# Nanobody mutations at a helix-and-loop site on a DUF982 protein

The site on this DUF982 domain-containing protein from Mesorhizobium poses a mixed chemical problem. Nonpolar helical surface lies beside charged side chains and loops with exposed backbone, so a binder must cover the former while accommodating the polar groups around it. Binding effects and structures were predicted by computation, with no experimental measurement.

Target sequence: MMEAVFPSRTYLSSDDLDMLTRIFADHCQAFRIPAGPEQDDVARLIMVLFISGTDDADDIRAALTASRPVH

Starting nanobody sequence: QVQLVESGGGLVQAGGSLRLACIASGRTDFLNNMAWFRQAPGKEREFVAAINLRDGSTYYGESVKGRFTISRDNAKNTVYLQMNRLKPEDTAVYFCAAPWPFIPISVDPESYSFWGQGTQVTVSS

Numbering is sequential along each chain and follows no antibody scheme. Mutations always refer to the nanobody.

In the starting model, CDR3 residues Trp100, Pro101, Phe102 and Ile103 lay against the target's helices, and Trp100 and Ser113 hydrogen-bonded to target Asp40. Phe30 of CDR1 met target Met47 and Ile51, while Arg54 of CDR2 bonded to the backbone of target Leu12.

## D29I/F102V

The D29I/F102V design ranked worse than the start and was set aside. Asp29 in CDR1 had only grazed target Thr10 and Tyr11, whereas Phe102 had nestled among target Leu20, Thr21, Phe24, Ala43, Ile46 and Met47. The variant could not be placed reliably on the target. Valine may be too short to fill that largely nonpolar pocket, although the two mutations were not separated.

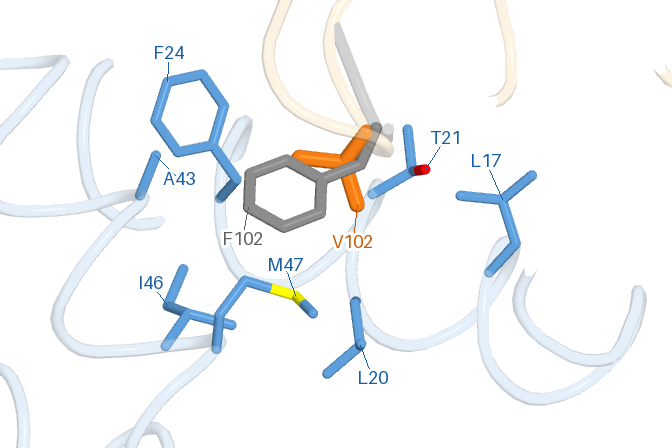
F102V is laid onto the earlier design's pose near target Leu20, Phe24, Ile46 and Met47, with the old side chain gray, the new one orange and target residues blue. Throughout, dashed lines are the polar contacts of just the one model drawn; the discussion ignores those that don't recur across predictions.

## P99G/E110L

Predicted affinity was higher with P99G/E110L, both in CDR3. Glu110 had scarcely reached target Ala35 and Gly36, but leucine rested against both, and nanobody Phe30 gained contact with target Tyr11. A nonpolar side chain plausibly suits this loop segment, which offers no charge to complement glutamate. Neither proline nor glycine at 99 made lasting contact with the target, so any contribution there was probably conformational. The pair was carried forward as the best design so far.

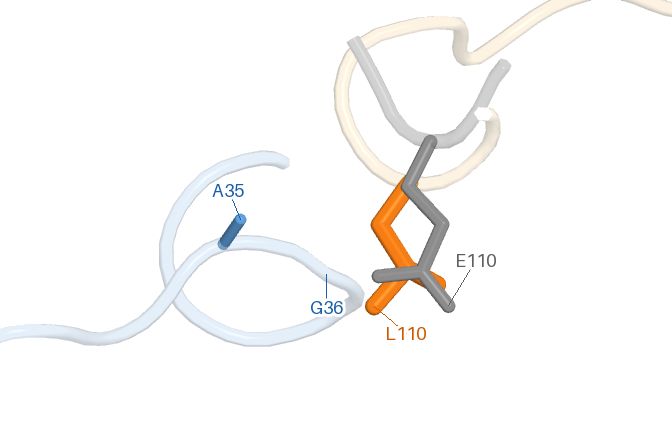
E110L is shown beside target Ala35 and Gly36.

## F102V/D108G

F102V/D108G ranked far worse than the best design so far. Valine again replaced the ring in the target's helical pocket, while glycine replaced a CDR3 aspartate that had only brushed target Ala35. No dependable binding geometry emerged. Two setbacks sharing F102V suggested a need for the ring, though glycine could also have loosened the loop.

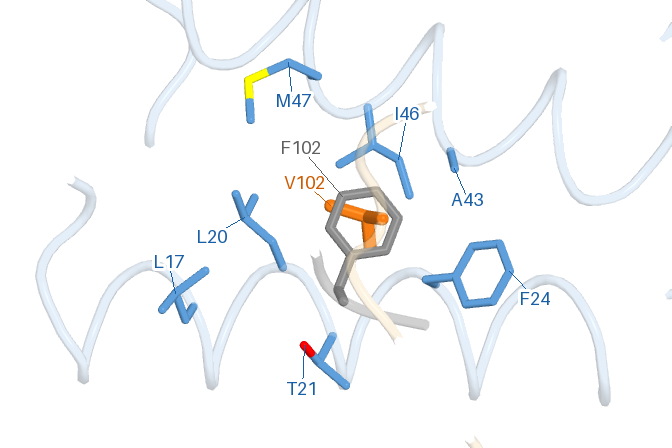
F102V is shown with target Leu20, Thr21, Phe24, Ile46 and Met47.

## W100F

On its own, W100F was expected to reduce affinity. Trp100 had covered target Ala43, Arg44 and Met47 while hydrogen-bonding to Asp40. Phenylalanine is also aromatic but is smaller and lacks the indole NH donor. Either difference may have mattered in this background, but the modelled complex was too uncertain to show which.

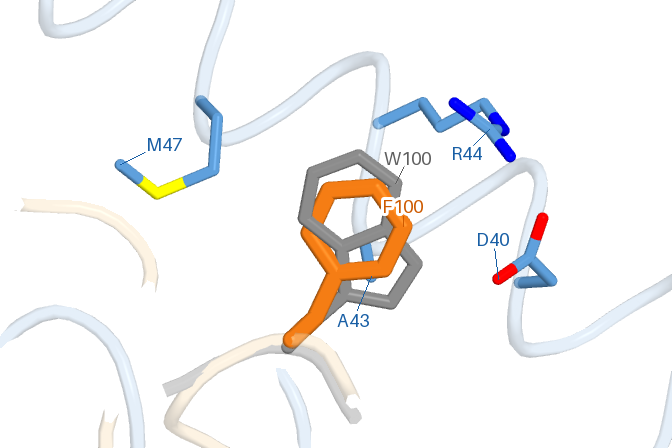
W100F is shown with target Asp40, Ala43, Arg44 and Met47.

## F30I/L110I

Predicted binding was much weaker with F30I/L110I. Phe30 had bridged Tyr11 and Leu12 in a target loop and Met47 and Ile51 in a target helix, while Leu110 had lain against target Ala35 and Gly36. The new complex was not well defined. Both positions stayed hydrophobic, pointing to shape: isoleucine branches close to the backbone and may reproduce neither the ring's span nor leucine's fit.

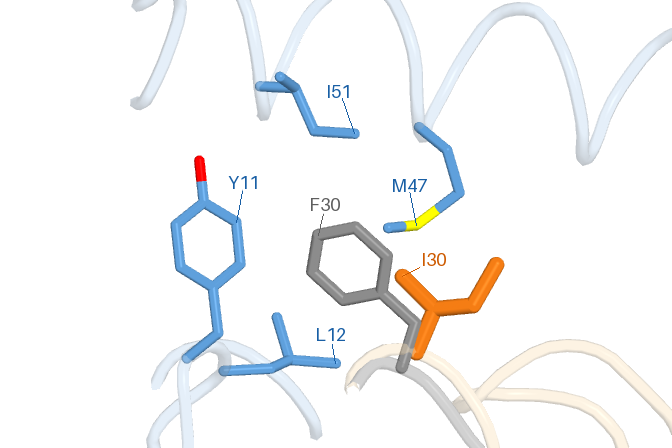
F30I is laid onto the earlier design's pose among target Tyr11, Leu12, Met47 and Ile51.

## W100Q

W100Q ranked far below the best design so far, and its placement was uncertain. Glutamine could in principle donate a hydrogen bond to target Asp40, as tryptophan had, but it offers no broad nonpolar face for target Ala43, Met47 and the stem of Arg44. Since the loss exceeded that with phenylalanine, the ring appeared more important than the donor.

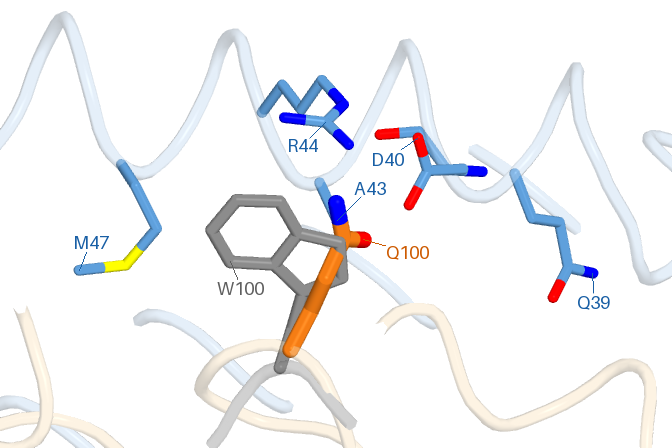
W100Q is laid onto the earlier design's pose near target Asp40, Ala43, Arg44 and Met47.

## P101T/F102W

The combination P101T/F102W was expected to reduce affinity sharply. Pro101 had sat against target Leu12 and Met47, next to the pocket holding nanobody Phe102, and no reliable arrangement was found once both were changed. Threonine adds a hydroxyl and frees the backbone, while tryptophan may overfill the pocket. Either could account for the result.

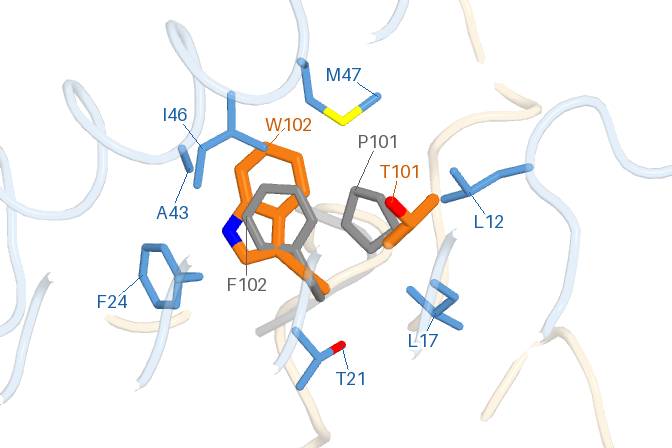
P101T and F102W are laid onto the earlier design's pose near target Leu12, Phe24, Ile46 and Met47.

## R54Y/W100S

For R54Y/W100S, predicted affinity was far lower. The mutations removed the arginine that bonded to the backbone of target Leu12 and the ring that covered target Ala43, Arg44 and Met47 and bonded to Asp40. The binding mode became unclear. Serine's small polar side chain could have sufficed to cause the loss, given the glutamine result, so tyrosine's role remained open.

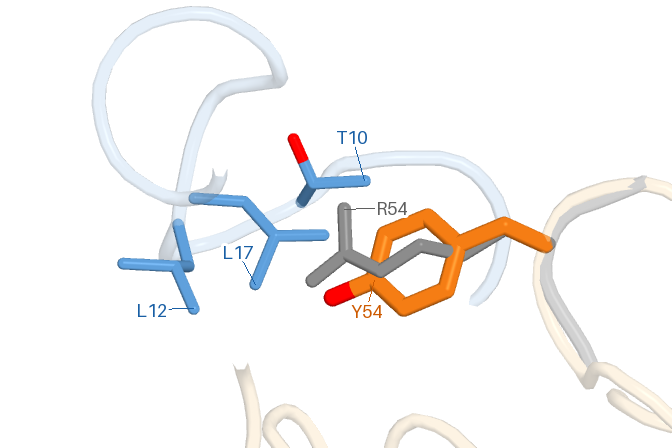
R54Y is laid onto the earlier design's pose beside target Thr10, Leu12 and Leu17.

## R54H

R54H alone ranked worse. Arginine had hydrogen-bonded to the backbone of target Leu12, whereas histidine kept no persistent contact with the target. Arginine's long, flexible side chain ends in several donors suited to a backbone carbonyl, and histidine probably could not reach as far. Arg54 was retained.

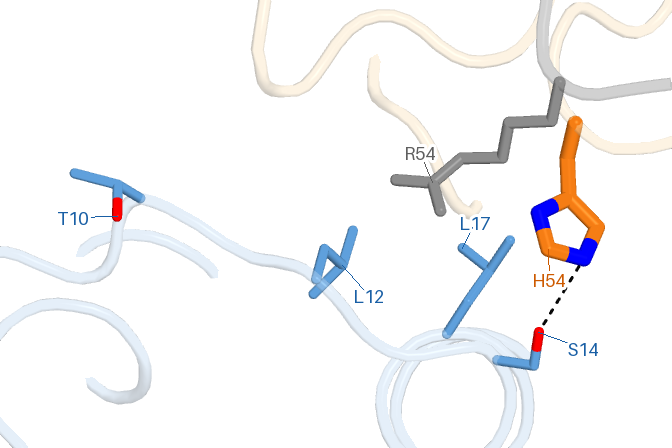
R54H is shown near target Thr10, Leu12, Ser14 and Leu17.

## P101A

With P101A, predicted binding was far weaker. Proline had contacted target Leu12 and Met47, and the alanine variant had no well-supported position on the target. Alanine offers less nonpolar surface and lacks the ring that restrains the backbone. Proline may therefore both fill space and orient its aromatic neighbours in CDR3.

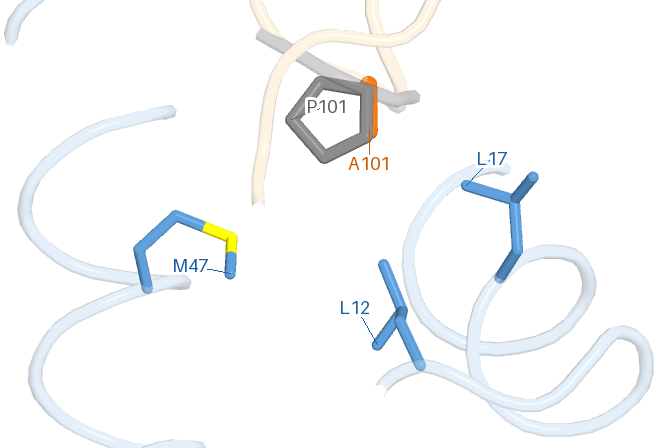
P101A is shown with target Leu12, Leu17 and Met47.

## D29S

The single CDR1 mutation D29S was expected to enhance affinity. Aspartate had made only marginal contact with target Tyr11, whereas serine formed a hydrogen bond to the backbone of target Thr10. A small, neutral hydroxyl can donate to a carbonyl as a carboxylate cannot, which may explain the gain. D29S joined P99G/E110L in the best design so far.

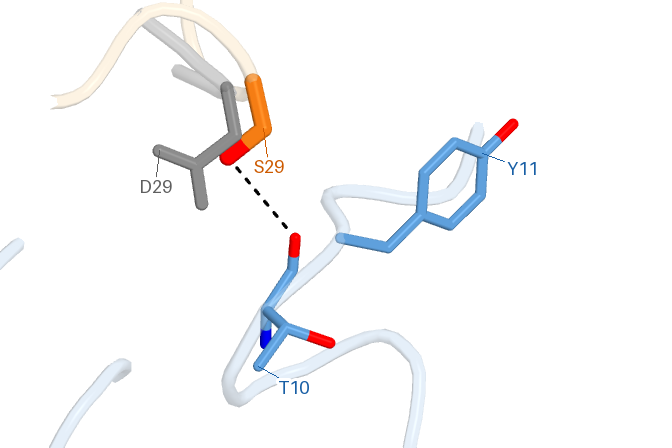
D29S is shown beside target Thr10 and Tyr11.

## I103L

Predicted affinity fell steeply with I103L. Ile103 in CDR3 had leaned on target Phe24, but with leucine the complex could not be modelled with confidence. The former contact alone did not explain so large an effect from an isomer. Moving the branch away from the backbone may have crowded target Phe24 or altered the loop's shape.

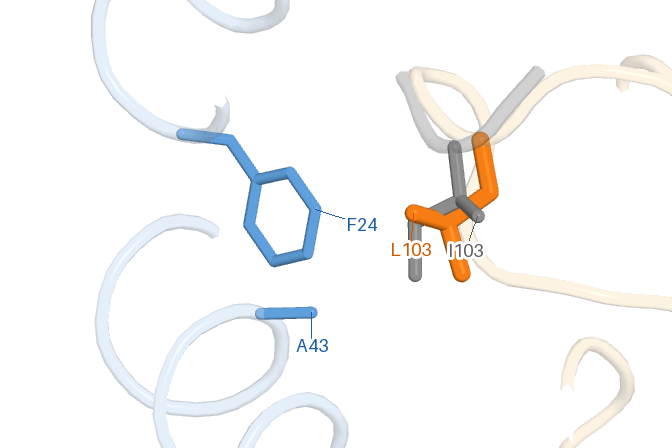
I103L is shown with target Phe24 and Ala43.

## L110P

L110P ranked below the best design so far. Leucine had contacted target Ala35 and Gly36 and shared a backbone-to-backbone hydrogen bond with Gly36. Proline preserved that bond and the Ala35 contact but no longer lay against Gly36. Its compact ring probably covered less of the target loop, and Leu110 was kept.

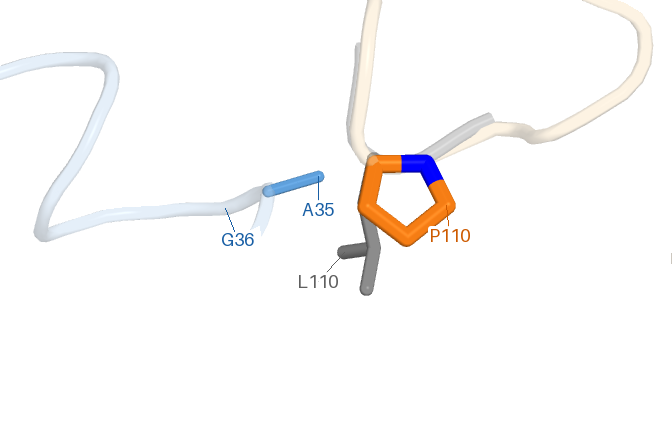
L110P is shown beside target Ala35 and Gly36.

## W100F/I103V

Predicted binding was stronger with W100F/I103V, which became the best design so far. Phe100 still covered target Ala43, Arg44 and Met47, though the hydrogen bond to Asp40 was gone, and Val103 maintained the contact with target Phe24. Valine keeps isoleucine's branching at the beta carbon with less bulk.

The contacts did not explain the gain. W100F had ranked worse alone, but that was before D29S was present, and I103V was never tested by itself. The two smaller side chains may have let CDR3 settle more comfortably, an inference that credits neither individually.

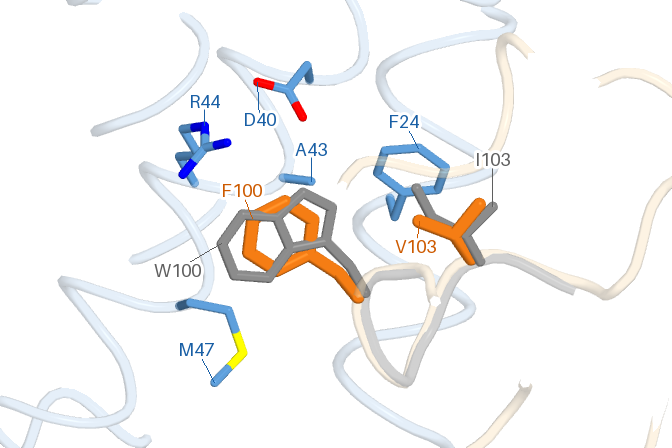
W100F and I103V are shown with target Phe24, Asp40, Ala43, Arg44 and Met47.

## P101Y/F102I

P101Y/F102I was expected to reduce affinity greatly, and gave no trustworthy model of the complex. Tyrosine introduced a bulky, polar-tipped ring where proline had fitted against target Leu12 and Met47. Isoleucine removed the aromatic ring from the pocket lined by target Leu20, Phe24 and Ile46. The result agreed with earlier losses at both positions without distinguishing between them.

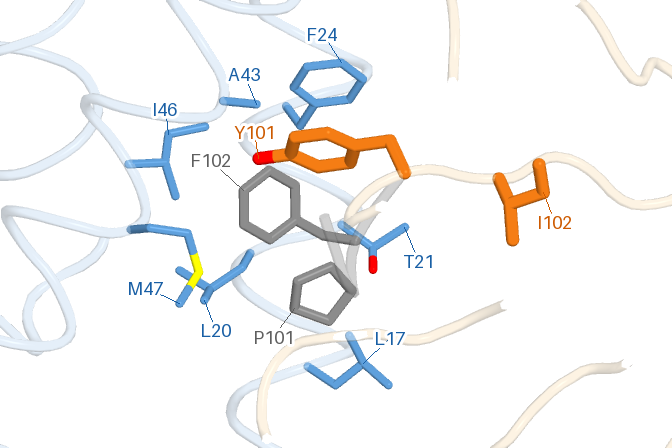
P101Y and F102I are laid onto the earlier design's pose among target Leu17, Leu20, Phe24, Ile46 and Met47.

## R54Y/V103L

The R54Y/V103L design ranked far worse and was not carried forward. Arg54 had bonded to the backbone of target Leu12 and rested on Leu17, while Val103 had touched target Phe24. The variant's orientation on the target was unresolved. Leucine at 103 had already been unfavorable alone, so tyrosine's effect was again obscured, although its rigid ring may be a poor substitute for arginine's reach.

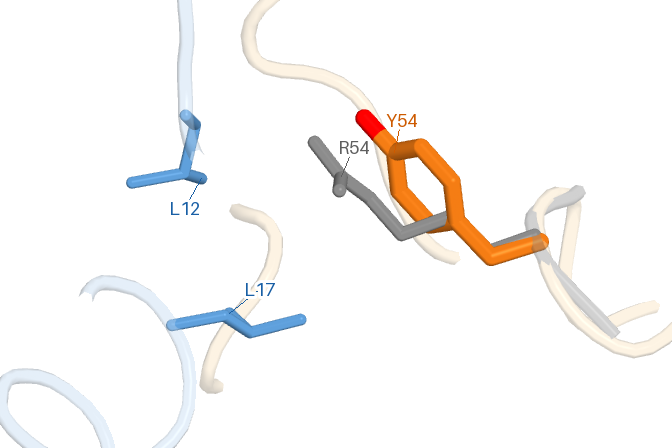
R54Y is laid onto the earlier design's pose beside target Leu12 and Leu17.

## Final design

The best design overall carried D29S/P99G/W100F/I103V/E110L. It ranked far better than the start, and its interface was predicted with confidence.

Final nanobody sequence: QVQLVESGGGLVQAGGSLRLACIASGRTSFLNNMAWFRQAPGKEREFVAAINLRDGSTYYGESVKGRFTISRDNAKNTVYLQMNRLKPEDTAVYFCAAGFPFVPISVDPLSYSFWGQGTQVTVSS

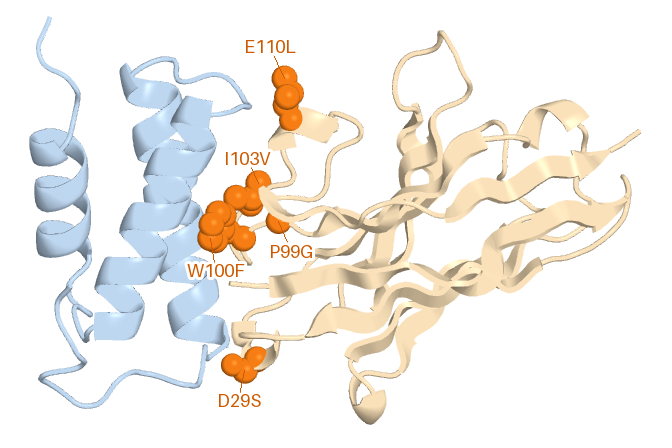
The whole final complex is shown with the target pale blue, the nanobody pale orange and side chains that differ from the start as orange spheres.

## What the target wants from a binder

The predictions favored a closely fitted nonpolar core in CDR3: an aromatic ring at 100 over target Ala43, Arg44 and Met47, proline at 101 against target Leu12 and Met47, phenylalanine at 102 in the helical pocket, and a beta-branched residue at 103 against target Phe24. Phenylalanine at 100 was favored in the design that also had Val103 and Ser29. Nanobody Phe30 extended this core toward target Tyr11 and Ile51, though it and Phe102 were only ever changed alongside other residues.

At the edges, the predictions favored hydrogen bonds to the target's backbone, from Ser29 to Thr10 and from Arg54 to Leu12, together with leucine at 110 against target Ala35 and Gly36. Gly99 accompanied that leucine, and Ser113, never varied, kept its bond to target Asp40.

The predictions argued against polar, nonaromatic residues at 100, replacement of Pro101, leucine at 103, histidine at 54 and proline at 110, and less directly against changing Phe30 or Phe102. Hydrophobicity alone appeared insufficient, since even a shift in side-chain branching sharply lowered predicted affinity.